The target is a MIP18 family-like domain-containing protein from Bacteria candidate phyla.

Target sequence: MSLNADEIRECIRQNVNDPELGINVVDLGLLYDVEIRAEKDVRIEMTLTTMGCPLYDVIEAEIVRVLRAKYGDDVDVEVEFVFDPPWTPDMMSEDARMELGFV

Starting minibinder: SREILREMARKVIEAGRPYVSEERYAEYVRRVEEALEKAIAEVSDGMSELEMKRLMERFLFEAAKILAEEKGSGLTFREHIAIMFKGVNQ

Co-folded model of the target and the binder:
């Protein structure tokens, strides 16, 4: 199965939540980029809310697990956490804002 | 406008009162006022309604973060966000 960035983004949206907020990382605006570097090699560029360090390991493990479940165990998945630009609530979808009570 | 943010800060300060000890309440107020000053500094005359809404949301998110650092509430971060937004809408 060939890698597709839009399909990978949707797979992450459906399956990977921020553990503290209980909302998927895509609707929270945490997923900055999906880069297919080779046929079986994908780089995920993402950030975190200001909620603390242990969330990195949980979210990364879920992304790797979910993508390998869909595309095979031979897929290399690199998750890179970046903080520029820093995340702000502006980056959330309207659905995420409604769920958190922002609207 | 800056007056809207000041009113929100007053409501945030009141909303947080049941969740902050009397010993720590002055520090909670100080931190909310510091966050207010930063938000006010971002206000411009040409700011759209959407930009202003987003600034208000950022301020309320910071207020929720400040409240969540007051350990002993027993609430999740998501619940602290709800407290801030409920308080402002009253």
């Amino acid at each position: 199965m060939s890698l597709n960035a839009d399909e990978i983004r949707e797979c992450i949206r459906q399956n990977v939540n921020d553990p503290e907020l209980g909302i998927n990382v895509v609707d929270l605006g945490l997923l900055y980029d999906v880069e297919i570097r080779a046929e079986k090699d994908v780089r995920i560029e993402m950030t975190l809310t200001t909620m603390g360090c242990p969330l990195y390991d949980v979210i990364e493990a879920e992304i790797v697990r979910v993508l390998r479940a869909k595309y095979g165990d031979d897929v290399d998945v690199e998750v890179e956490f970046v903080f520029d630009p820093p995340w702000t609530p502006d980056m959330m979808s309207e659905d995420a804002r409604m769920e958190l009570g922002f609207v | 406008s800056r007056e809207i943010l000041r009113e929100m800060a007053r409501k945030v300060i009141e909303a947080g009162r049941p969740y902050v000890s009397e010993e720590r309440y002055a520090e909670y107020v100080r931190r909310v006022e510091e966050a207010l000053e930063k938000a006010i500094a971002e206000v411009s005359d040409g700011m759209s309604e959407l930009e202003m809404k987003r600034l208000m949301e950022r301020f309320l998110f910071e207020a929720a973060k400040i409240l969540a650092e007051e350990k002993g509430s027993g609430l999740t971060f998501r619940e602290h966000i709800a407290i801030m937004f409920k308080g402002v809408n009253q």

Every structure and outcome here reflects a prediction model's view of the interface, not a laboratory measurement.

Our first mutant changes the binder's alanine 68 to lysine and phenylalanine 77 to leucine, and it ranks far better than the start. In helix 3, Ala68 has no stable partner, whereas Lys68 forms a salt bridge with target Glu20. In helix 4, Leu77 keeps the contact with target Leu21 and adds packing and a backbone hydrogen bond to Glu20. Nearby, binder Phe61, Lys65 and Thr76 gain contacts too. We cannot divide the credit, and both substitutions enter the parent, the best design so far.

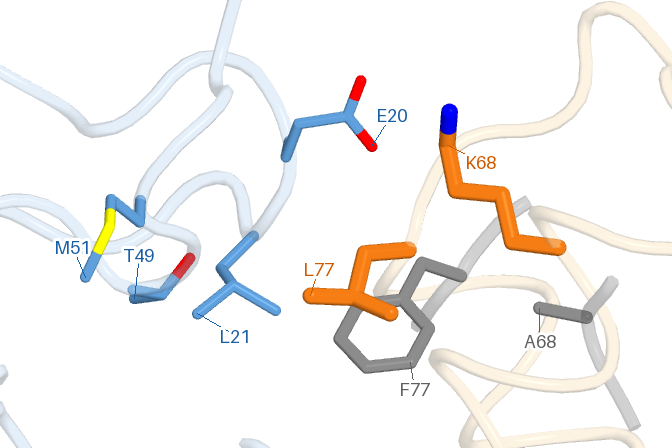
Alanine 68 to lysine and phenylalanine 77 to leucine near target Glu20 and Leu21, with old side chains gray, new ones orange and target residues blue. Here and below, any dashes link polar atoms that lie close in one sampled model; the text follows the consensus of the predictions, so the two can differ.

Next we change isoleucine 81 to leucine, in helix 4, which is expected to help. Ile81 rests against target Leu100, and Leu81 reaches Phe102 as well. Moving the side chain's branch point outward probably suits this hydrophobic patch. We keep Leu81.

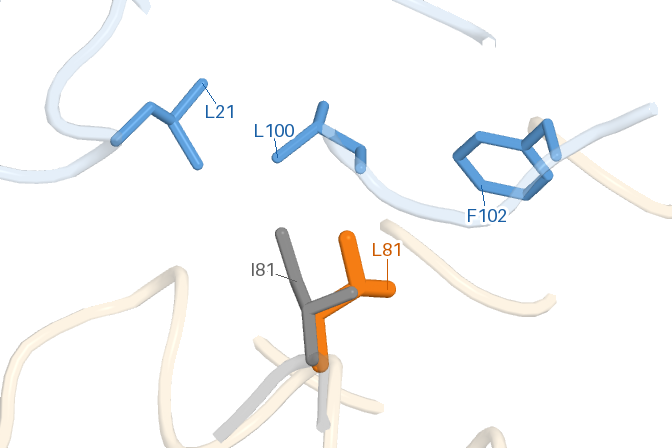
Isoleucine 81 to leucine, beside target Leu21, Leu100 and Phe102.

Changing arginine 54 to phenylalanine, in helix 3, gives a far poorer predicted binder. Arg54 forms a salt bridge with target Glu94, despite lying against the like-charged Arg97. The mutant cannot be placed reliably on the target, so we can only infer that an uncharged ring is ill suited to this charged surface.

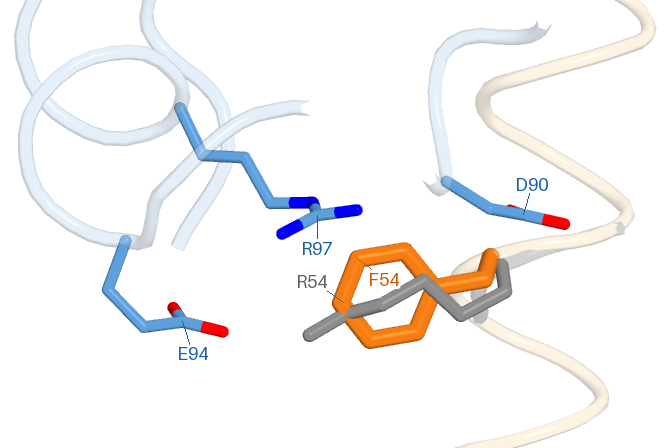
Arginine 54 to phenylalanine, laid onto the parent's pose near target Asp90, Glu94 and Arg97.

With lysine 65 to arginine, further along helix 3, the ranking stays about the same. Both residues hydrogen-bond to the backbone of target Thr49, and arginine also touches Thr50. Either long, positive side chain seems able to do the job, and the parent keeps lysine.

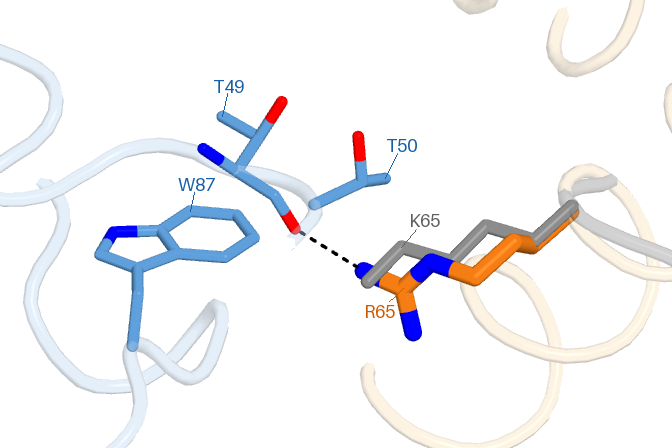
Lysine 65 to arginine, with target Thr49, Thr50 and Trp87.

Now take glutamate 57 to glutamine, also in helix 3. This mutant ranks far worse. Gln57 still lies against target Phe102, but the salt bridge to Arg97 is gone, and a new contact between binder Lys65 and target Thr50 does not compensate. Since the two side chains are almost the same shape, the negative charge is probably what matters.

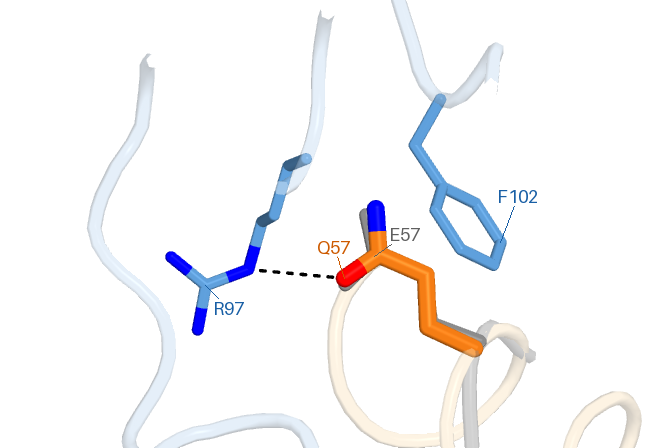
Glutamate 57 to glutamine, beside target Arg97 and Phe102.

Pairing leucine 60 to tyrosine with lysine 65 to arginine, both in helix 3, is predicted to be harmful. Leu60 only grazes target Phe102, while Tyr60 packs against it. However, binder Leu81 loses target Leu100 and Phe102, and binder Phe85 loses target Gly101. Arg65 makes the same contacts as when it is harmless alone, so suspicion falls on the tyrosine, which may crowd helix 4 away.

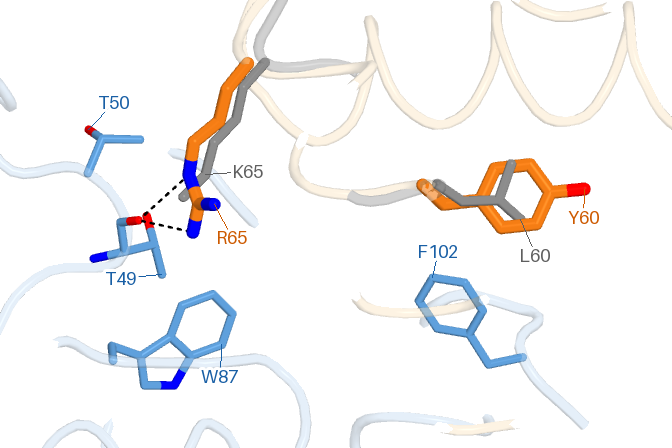
Leucine 60 to tyrosine and lysine 65 to arginine, with target Thr49, Thr50 and Phe102.

Our next mutant combines arginine 54 to lysine with glutamate 57 to tryptophan, and it ranks far below the parent. The original residues form salt bridges with target Glu94 and Arg97, and no dependable arrangement emerges for the mutant. Losing the charge at 57 is a plausible cause, given the glutamine result, but neither substitution is tested alone.

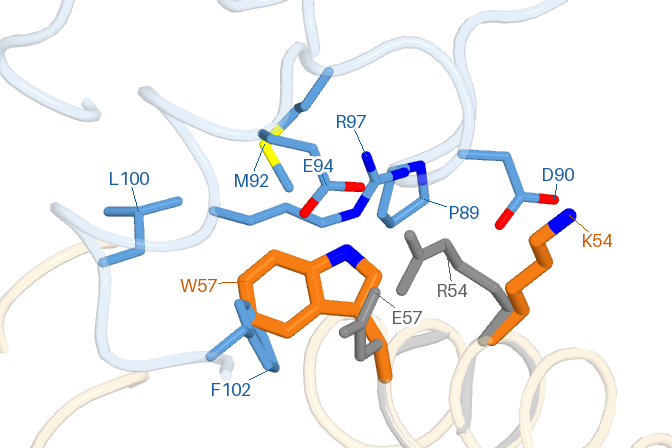
Arginine 54 to lysine and glutamate 57 to tryptophan, laid onto the parent's pose near target Glu94, Arg97 and Phe102.

Lysine 65 to histidine together with arginine 78 to tryptophan is expected to hurt badly. In the parent, Lys65 reaches the backbone of target Thr49. Arg78, in helix 4, forms a salt bridge with target Glu99, hydrogen-bonds to the backbone of Leu21 and Glu99, and lies against Leu100. Tryptophan could hardly reproduce that polar network, though the mutant's placement is uncertain and histidine may share the blame.

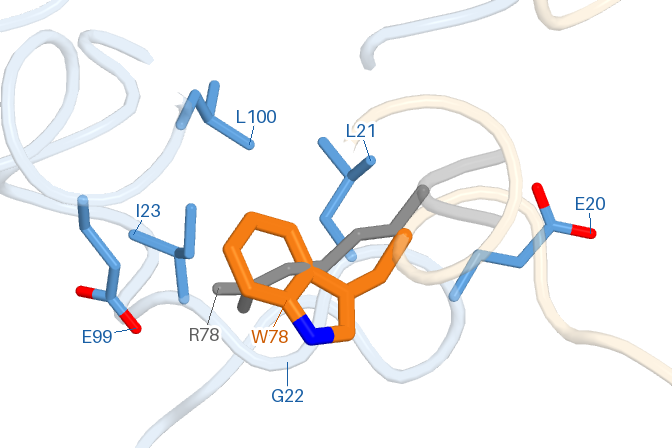
Arginine 78 to tryptophan, near target Glu20, Leu21, Glu99 and Leu100.

Further along helix 4, phenylalanine 85 to leucine yields a better predicted binder. Both side chains sit against target Gly101 and Phe102, so the contacts do not explain the gain. Perhaps the smaller one settles there more easily. Leu85 joins the parent.

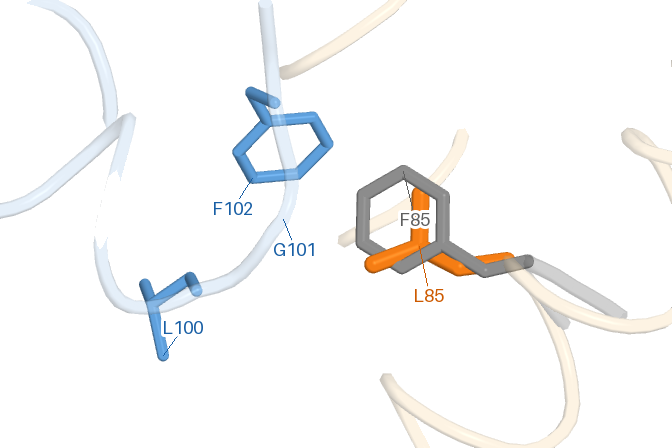
Phenylalanine 85 to leucine, beside target Leu100, Gly101 and Phe102.

Suppose we change leucine 77 to isoleucine and return leucine 85 to phenylalanine. The mutant ranks far worse, although both positions keep their target partners, Glu20 and Leu21 for 77, Gly101 and Phe102 for 85. Undoing the previous gain probably explains part of the drop. Isoleucine, which branches close to the backbone and favors helices less, may add to it.

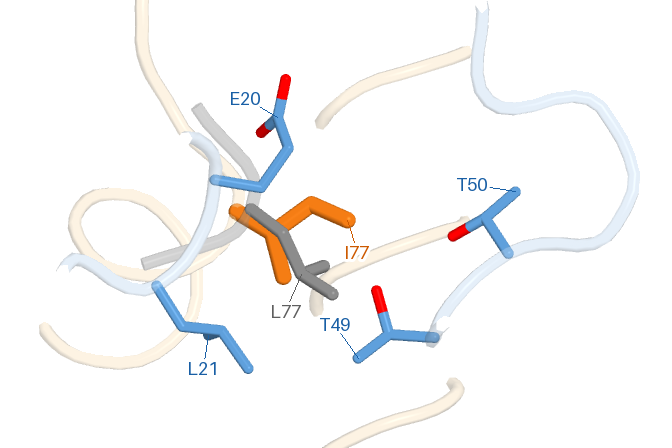
Leucine 77 to isoleucine, with target Glu20, Leu21, Thr49 and Thr50.

Threonine 76 to tyrosine, in the loop before helix 4, combined with leucine 77 to arginine, is predicted to be very harmful. Both original residues lean on target Glu20, and Leu77 also meets target Leu21. The prediction finds no trustworthy position for the mutant. Two larger side chains may fit poorly here, even with a positive charge offered to Glu20, but we cannot separate their effects.

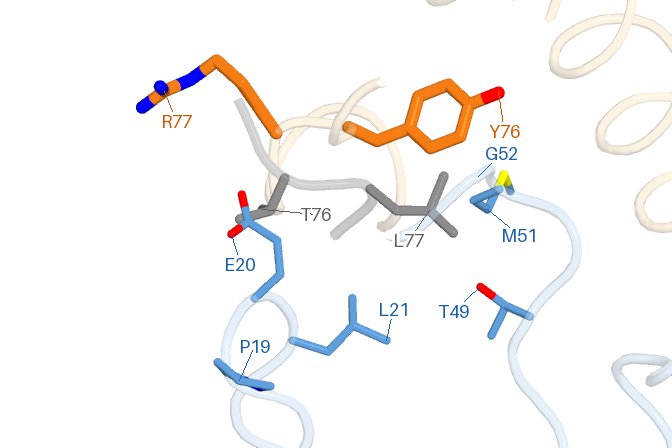
Threonine 76 to tyrosine and leucine 77 to arginine, near target Pro19, Glu20 and Leu21.

Back in helix 3, phenylalanine 61 to tryptophan ranks worse. Phe61 nestles among target Leu21, Trp87, Pro89, Met92, Leu100 and Phe102. Tryptophan keeps these partners and adds Thr49, but binder Lys65 loses its hydrogen bond to that threonine, and binder Arg78 loses its backbone hydrogen bond to target Glu20. The larger ring may push its neighbors out of position.

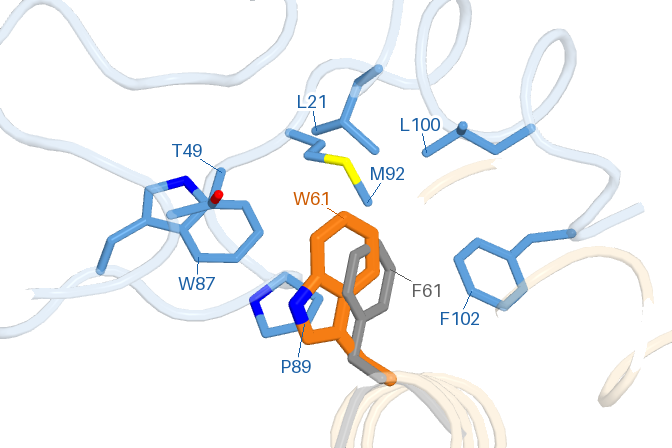
Phenylalanine 61 to tryptophan, among target Leu21, Thr49, Trp87, Pro89 and Phe102.

Leucine 77 to tyrosine is predicted to be harmless, ranking about level with the parent. Tyr77 retains target Glu20 and Leu21 and extends to Thr49 and Thr50. Meanwhile, binder Phe61 loses target Leu100, and binder Lys65 loses its hydrogen bond to Thr49. The gains and losses may cancel, and we stay with leucine.

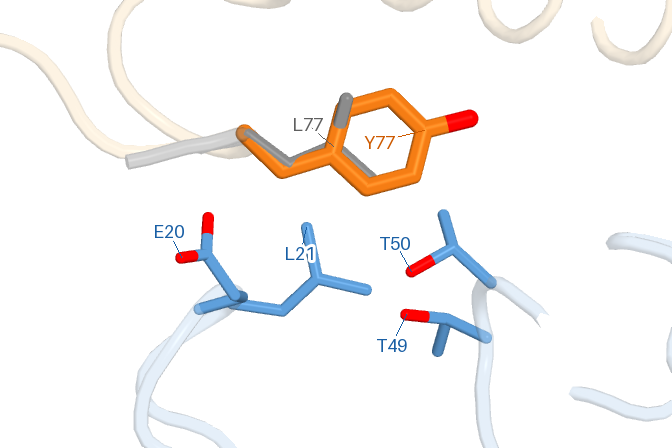
Leucine 77 to tyrosine, beside target Glu20, Leu21, Thr49 and Thr50.

Changing lysine 71 to alanine, in helix 3, is expected to help. Neither residue makes lasting contact with the target, so the interface offers no direct explanation. Alanine favors helices and might steady the binder's own fold, but that is a guess. We carry Ala71 forward.

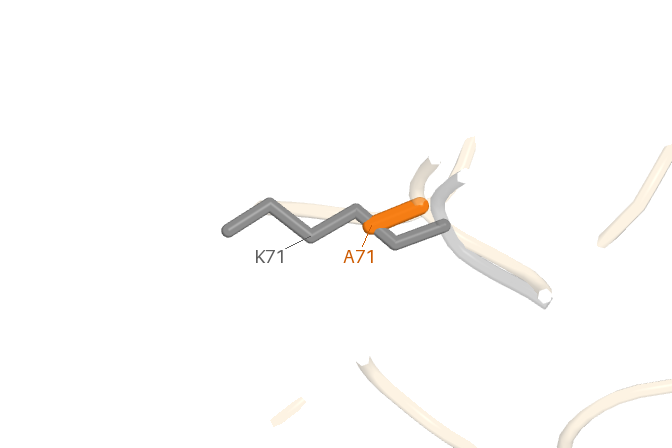
Lysine 71 to alanine, with no target residue close enough to draw.

With phenylalanine 61 to serine, we get a much poorer predicted binder. Of the whole hydrophobic cluster around Phe61, serine touches only target Pro89. A small polar side chain presumably leaves the pocket unfilled. Alongside the tryptophan result, this suggests that phenylalanine is close to the size the pocket prefers.

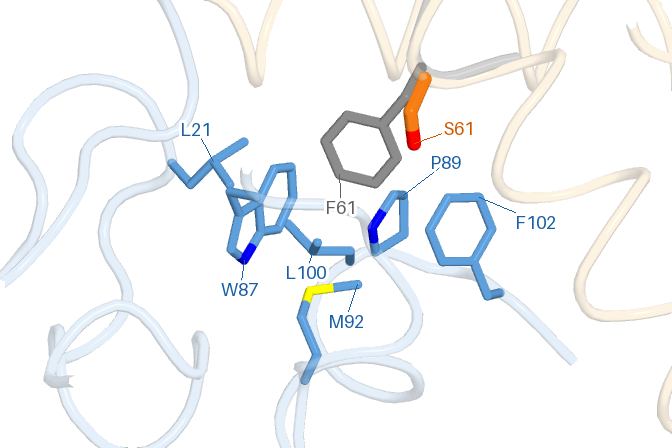
Phenylalanine 61 to serine, among target Leu21, Trp87, Pro89, Met92, Leu100 and Phe102.

The mutant carrying lysine 53 to tyrosine, in helix 3, and arginine 78 to asparagine ranks far worse. In the parent, Lys53 hydrogen-bonds to the backbone of target Val103, while Arg78 spans target Leu21 and Glu99. The mutant's placement is too uncertain to read contacts from. Short, neutral asparagine probably cannot replace arginine, although the tyrosine may also contribute.

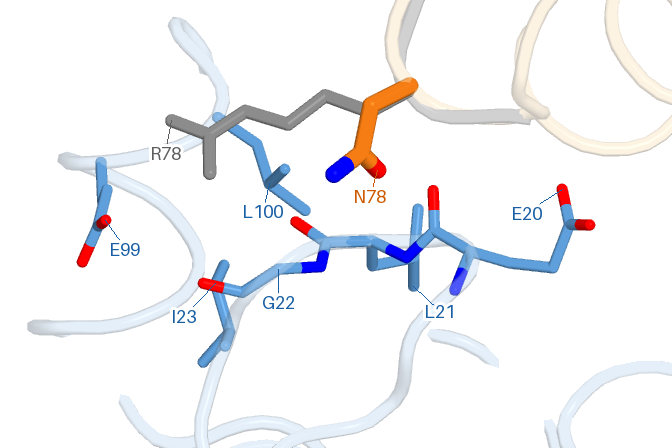
Arginine 78 to asparagine, laid onto the parent's pose near target Glu20, Leu21, Glu99 and Leu100.

The best design overall therefore carries Lys68, Ala71, Leu77, Leu81 and Leu85. It ranks far better than the start, and its interface is predicted with confidence.

Final sequence: SREILREMARKVIEAGRPYVSEERYAEYVRRVEEALEKAIAEVSDGMSELEMKRLMERFLFEAAKILKEEAGSGLTLREHLAIMLKGVNQ

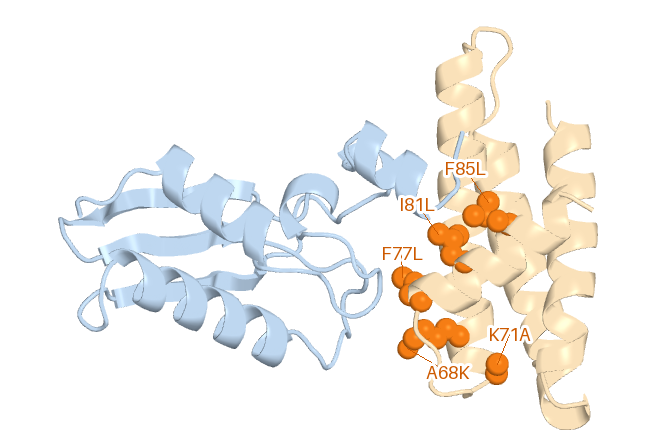
The whole final complex, with the target pale blue, the binder pale orange and side chains that differ from the start as orange spheres.

So what does this target want from a binder? The predictions favor a hydrophobic center built from helices 3 and 4. Binder Phe61 fills the main pocket, while leucines at 77, 81 and 85 cover target Leu21 and the stretch from Leu100 to Phe102. Tyrosine is also tolerated at 77.

Around that center, they favor complementary charges: binder Arg54, Glu57, Arg58, Lys68 and Arg78 face target Glu94, Arg97, Asp90, Glu20 and Glu99, respectively. Single substitutions support the first two pairings directly. Binder Lys53, and either lysine or arginine at 65, supply hydrogen bonds to the target's backbone. Away from the contacts, alanine is preferred to lysine at 71.

The predictions argue against removing the charge at 54 or 57, and against serine or tryptophan at 61. With less certainty, because the evidence comes from paired substitutions, they also discourage replacing Arg78, putting tyrosine at 60 or 76, and putting isoleucine or arginine at 77.